# Mutating a nanobody against a Microgenomates response regulatory domain

The target was a response regulatory domain-containing protein from the Microgenomates group.

Target sequence: MKSILLVEDDLDIQTIYSQKLELEGYKVLLASDAHQGLSILKSDHQDLILLDIMLPGKINGFEFLEYIKKDEKLKNIPIIVLTNLDTEKESALRLGARDYLIKANTNLNEIVAKVKKYI

Starting nanobody, numbered sequentially rather than by an antibody scheme: QVQLQESGGGLVQAGGSLRLSCAASGQLSDVLAMGWFRQAPGKEREFVALIRLLSGKTYYADSVQGRFTISRDNAETTVYLQMNSLKPEDTAVYYCAASEKIFARKASQFDYWGQGTQVTVSS

A model of the two together, with the target as the first chain:
Amino acid sequence: MKSILLVEDDLDIQTIYSQKLELEGYKVLLASDAHQGLSILKSDHQDLILLDIMLPGKINGFEFLEYIKKDEKLKNIPIIVLTNLDTEKESALRLGARDYLIKANTNLNEIVAKVKKYI
Amino acid sequence: QVQLQESGGGLVQAGGSLRLSCAASGQLSDVLAMGWFRQAPGKEREFVALIRLLSGKTYYADSVQGRFTISRDNAETTVYLQMNSLKPEDTAVYYCAASEKIFARKASQFDYWGQGTQVTVSS
């Protein structure tokens, strides 16, 4: 069973996205900020990361992305950026994100299709 | 298919109140948000208010914040817009809209639309 880490502070998104992905046969772990996300990655294997760049707390989403892509154990985990910030696609892809989706423009079936593309 | 039917529009004096209703029917299982837009003559359709159906969390345009309240009934197929302290600039056709995208805010991000109901605020 493939495992997905969802790094997202919006509780509605956490609930809706995890329920849909679990229905599709994935295990989903939730982090509400980058610190929680890093903590999970230290203890649990993840096959894919769904990352909102607009995260609360001291570690922003770009710092999280950079950290993952510089870590030899984590750098090969595909990261899909899933955010409402629509100006940073090029920067996120240069930092190693595999894809970039705007939440306001993307329905649940489209999210599932992107996940299946990478795992 | 989702069908949306607005009601409650009409003529009201400035400072008055109206309550709009939007009845939703059809295949609602993928609808994540419902809201209201309005269009004044010669202007583009603009966002007014939104409610997320799972949590009930609400969002408002700056121009209506504190005066309008979006809500839904407990049986959950009807969304309301309570409009208080109405001004002549609130005069518009009001459209109910629904989206399968939880963060929808722009008209292009809404998948289903009602026919509209006229609100006219006289000075």

All structures and binding effects described here were predicted by computation, and none was measured in a laboratory.

## 1. R52K

The first design carried R52K in the binder's CDR2 and was predicted to weaken binding greatly. R52 had formed salt bridges with target D10 and D12, whereas the lysine version could not be placed reliably on the target. Lysine keeps the positive charge, so the reach and broad hydrogen-bonding head of arginine probably mattered too. The starting nanobody remained the current lead.

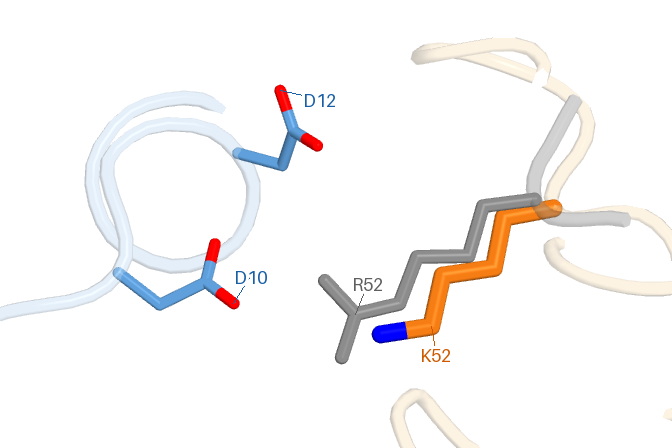
Binder mutation R52K, with the old side chain in gray, the new one in orange and target D10 and D12 in blue. Here and below, any dashes link polar atoms that lie close in one sampled model; the discussion ignores those that don't recur across predictions.

## 2. I102P

In CDR3, I102P was predicted to strengthen binding, and this design became the current lead. Isoleucine had rested against target D12 and I13, while proline lay against target I16 and L108. Binder L32 moved from target I16 to L108, binder F103 gained target I16 and Y17, and binder R52 lost its salt bridges. Proline restricts the backbone, and it may have shaped the loop to fit this hydrophobic surface well enough to offset that loss.

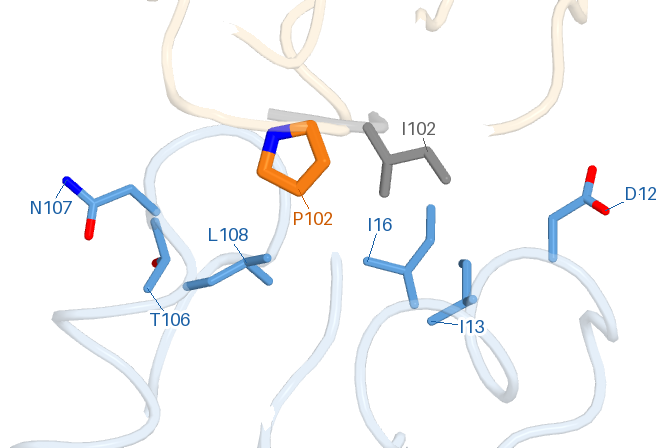
Binder mutation I102P with target D12, I13, I16 and L108.

## 3. F103D

Adding F103D, the next position in CDR3, was predicted to strengthen binding greatly. Phenylalanine had packed against target I13, I16 and Y17; aspartate instead hydrogen-bonded to N84 in a target loop. Binder R52 regained its salt bridges with target D10 and D12, although binder K101 lost contact with target T106 and binder P102 with target I16. The gain plausibly came from both the new polar contact and the restored salt bridges. The current lead now carried I102P and F103D.

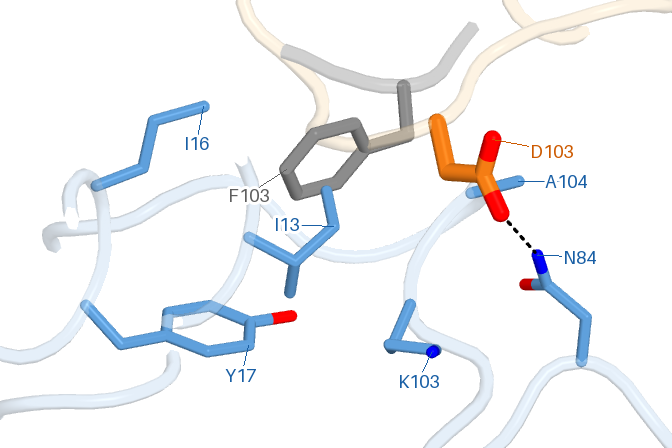
Binder mutation F103D with target I13, I16, Y17, N84 and K103.

## 4. D103N

D103N was predicted to weaken binding and was not kept. Where aspartate had hydrogen-bonded to target N84, asparagine only grazed target D10, I13, N84, K103 and A104. Binder P102 also came away from target L108. Since the two side chains are nearly the same size, the comparison suggested that the charged carboxylate itself was useful here.

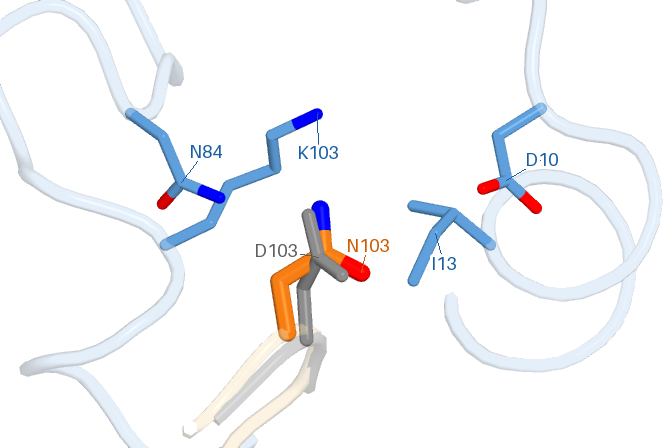
Binder mutation D103N with target D10, I13, N84 and K103.

## 5. Q109I

Further along CDR3, Q109I was predicted to weaken binding sharply, leaving the current lead unchanged. Glutamine had leaned on target A104 and hydrogen-bonded to target N105. With isoleucine, no dependable arrangement of the complex emerged. Its branched, nonpolar side chain cannot form hydrogen bonds, and either its shape or its chemistry could have been responsible.

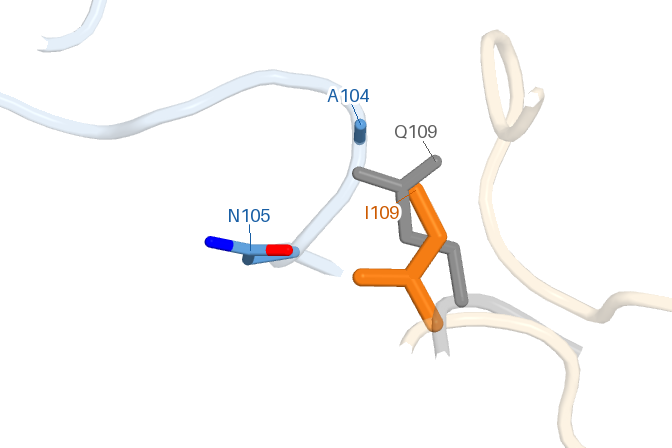
Binder mutation Q109I beside target A104 and N105.

## 6. L32V

The CDR1 mutation L32V was predicted to weaken binding, so leucine stayed. Both side chains contacted target I16. Elsewhere, binder D30 gained a salt bridge to target K20 and a hydrogen bond to target N109, and binder K101 reached target T106. However, binder L54 lost contact with target D12, and a backbone hydrogen bond between binder P102 and target A104 disappeared. The shorter valine may have shifted how the nanobody sat, at a cost the new contacts did not repay.

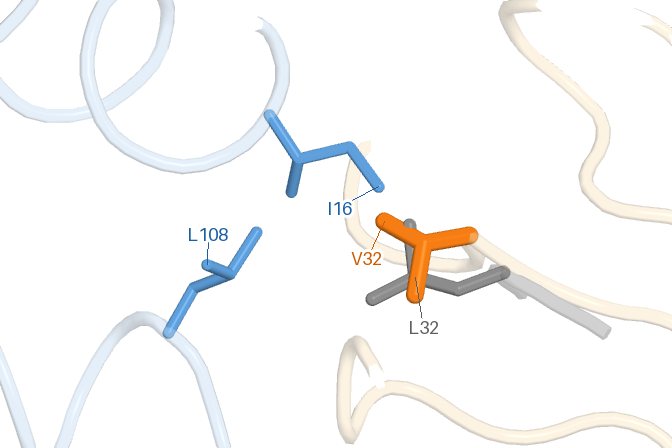
Binder mutation L32V with target I16 and L108.

## 7. L54G

A design with L54G in CDR2 was predicted to weaken binding and was set aside. Leucine had covered target D12 and T15, while glycine kept no lasting contact with the target. Binder R52 picked up target I13, apparently too little to compensate. Removing the side chain probably sacrificed useful packing against the target helix and may also have loosened the loop.

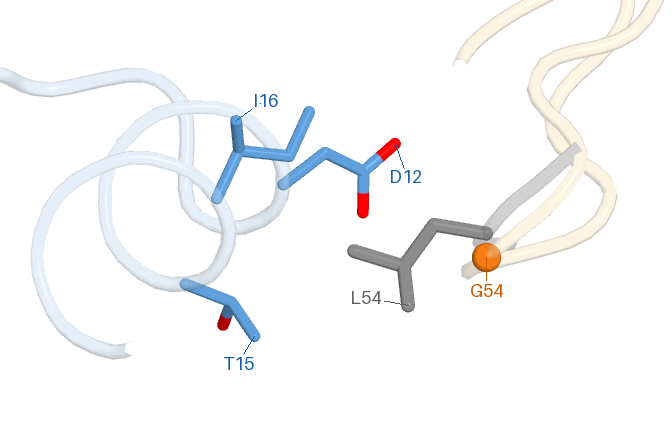
Binder mutation L54G with target D12, T15 and I16.

## 8. D103G

In CDR3, D103G was predicted to weaken binding severely, and the current lead kept its aspartate. Glycine removed the side chain that had hydrogen-bonded to target N84, and the nanobody's position on the target became uncertain. Together with the asparagine design, this suggested that F103D had done more than remove a bulky ring: aspartate seemed to contribute something of its own.

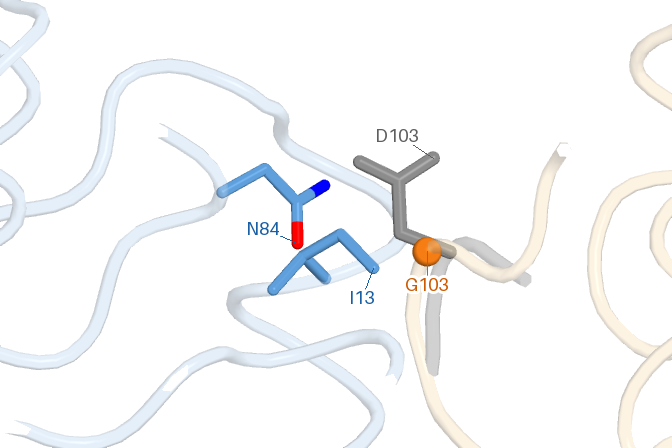
Binder mutation D103G beside target I13 and N84.

## 9. P102W

P102W was predicted to weaken binding greatly and was dropped. Proline had nestled against target Y17 and L108, with its backbone hydrogen-bonded to that of target A104. Tryptophan preserved the backbone bond but lay on target D12, I13 and I16, much as the original isoleucine had lain on D12 and I13. Neither larger residue packed on target L108, so proline's compact ring and constrained backbone may have suited this site better than extra hydrophobic bulk.

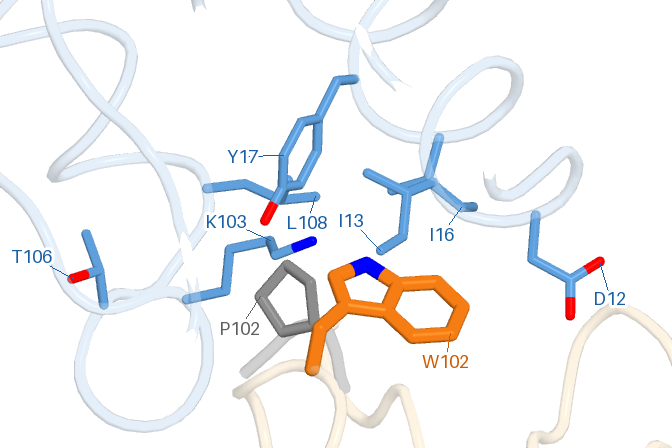
Binder mutation P102W with target D12, I13, I16, Y17 and L108.

## 10. Q109E

The CDR3 mutation Q109E was predicted to weaken binding and was not carried forward. Glutamate still rested on target A104, and binder D103 gained contact with target I13, but the hydrogen bond to target N105 was gone. Glutamate resembles glutamine in shape but is charged and lacks its hydrogen-bond donor, which pointed to the amide as the useful feature.

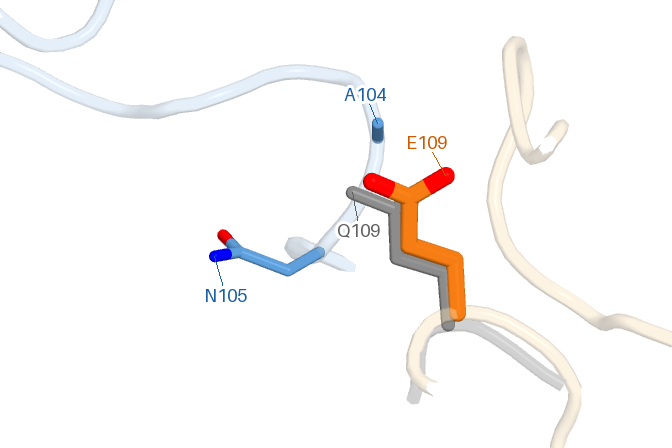
Binder mutation Q109E with target A104 and N105.

## 11. Q109S

At the same position, Q109S was predicted to weaken binding, so glutamine was retained. Serine hydrogen-bonded to the backbone of target A104, replacing glutamine's packing there and its bond to target N105. Binder P102 gained target I16 but lost its own backbone bond to target A104. A small polar residue thus found a partner, yet seemed too short to do glutamine's job.

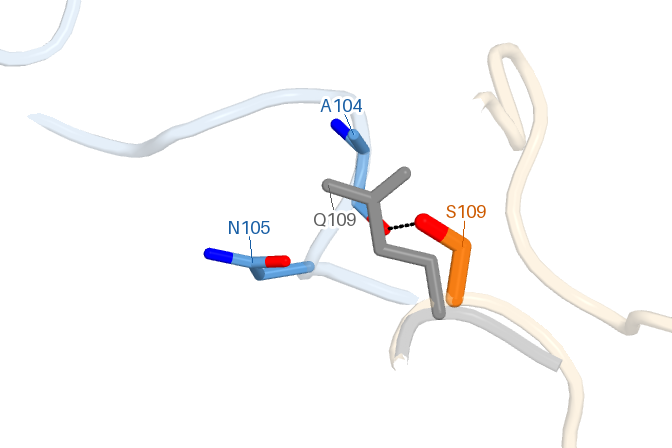
Binder mutation Q109S alongside target A104 and N105.

## 12. K101N

K101N, also in CDR3, was predicted to weaken binding by a wide margin, and the current lead stood. Lysine had stretched along target A104, N105 and N107. Asparagine still touched A104 and hydrogen-bonded to the target backbone at K103, A104 and T106.

The neighbors rearranged as well. Binder P102 traded target Y17 for I16 and lost its backbone bond to target A104, binder D103 gained target A104, and binder L54 lost target D12. The new hydrogen bonds may have come at the expense of the wider fit that the long lysine supported.

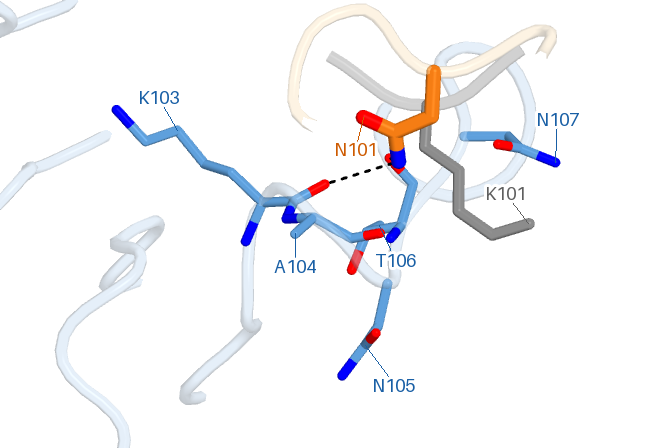
Binder mutation K101N with target K103, A104, N105, T106 and N107.

## 13. R52Y

Back in CDR2, R52Y was predicted to weaken binding greatly and was discarded. Arginine had paired with target D10 and D12 and also packed against D12; the tyrosine design yielded no trustworthy binding geometry. A neutral ring cannot replace those salt bridges. With lysine also faring poorly, this acidic patch appeared to need both the charge and the shape of arginine.

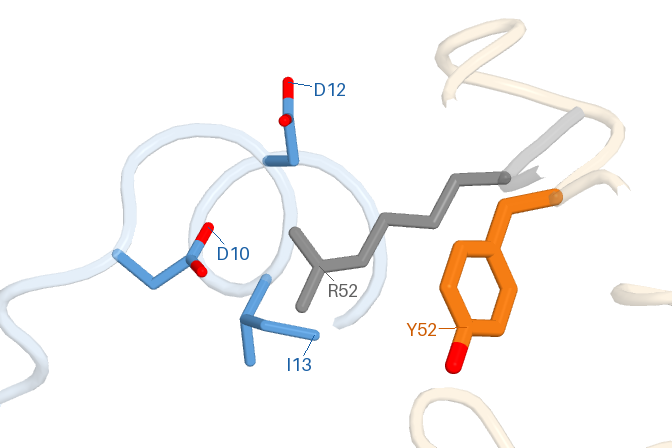
Binder mutation R52Y with target D10, D12 and I13.

## 14. S55E

The nearby mutation S55E was predicted to weaken binding sharply, so serine remained. Its hydroxyl had hydrogen-bonded to target D12, whereas the glutamate design did not settle into a convincing complex. A longer, negatively charged side chain next to that aspartate would probably have brought repulsion, crowding or both.

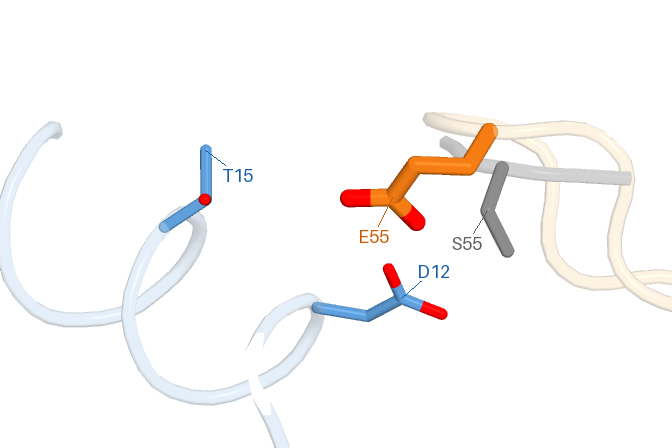
Binder mutation S55E beside target D12 and T15.

## 15. L54W

L54W in CDR2 was predicted to strengthen binding, and this design became the current lead. Leucine had contacted target D12 and T15. Tryptophan spread across target D12, I13 and I16 and hydrogen-bonded to the backbone of D12. Binder R52, K57 and K101 gained contacts with target I13, D12 and T106, respectively, while binder P102 lost target Y17 and its backbone bond to target A104. The progression from glycine through leucine to tryptophan suggested that covering more of this helix helped, perhaps aided by the ring's hydrogen-bond donor.

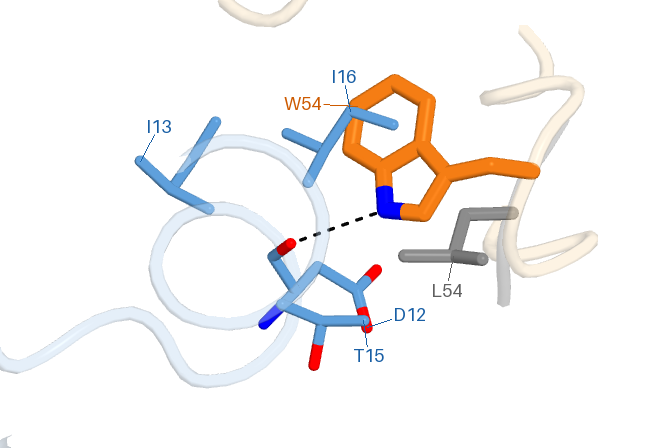
Binder mutation L54W with target D12, I13, T15 and I16.

## The final design

The best design overall combined L54W, I102P and F103D. It was predicted to bind far more strongly than the starting nanobody, and its interface was modelled with confidence.

Final sequence: QVQLQESGGGLVQAGGSLRLSCAASGQLSDVLAMGWFRQAPGKEREFVALIRLWSGKTYYADSVQGRFTISRDNAETTVYLQMNSLKPEDTAVYYCAASEKPDARKASQFDYWGQGTQVTVSS

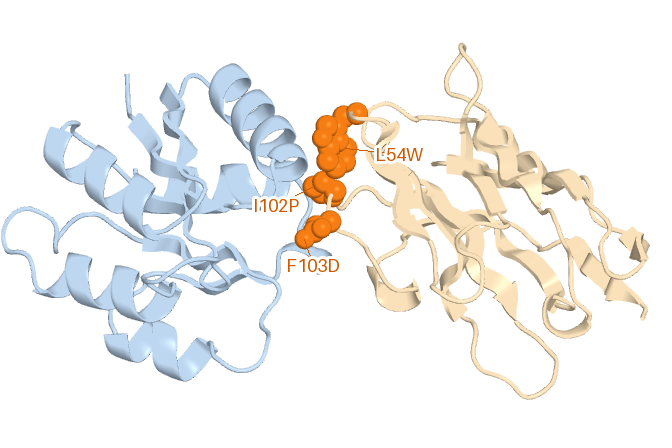
The whole final complex, with the target in pale blue, the binder in pale orange and the side chains from L54W, I102P and F103D as orange spheres.

## What the predictions favored for this target

Around target D10, D12, I13 and I16, the predictions favored a CDR2 with arginine at 52 for salt bridges, a broad tryptophan at 54 to cover the helix, and a small hydrogen-bonding serine at 55. In CDR1, leucine at 32 was preferred to the shorter valine and touched target I16 and L108 in the final model.

In CDR3, they favored a long lysine at 101 along target A104 to N107, a compact proline at 102 against target I16 and L108, and a glutamine at 109 bonded to target N105. Binder position 103 did best with aspartate. In the final model it hydrogen-bonded to target N84 and formed a salt bridge with target K103, although it also sat near the like charge of target D10.

The changes to avoid, according to these predictions, were lysine or tyrosine at binder position 52, glutamate at 55, glycine at 54 or 103, and bulky side chains at 102 or 103. Even close substitutes at 103 and 109 were disfavored, and the new hydrogen bonds made by shorter residues at 101 and 109 did not appear to make up for the contacts they displaced.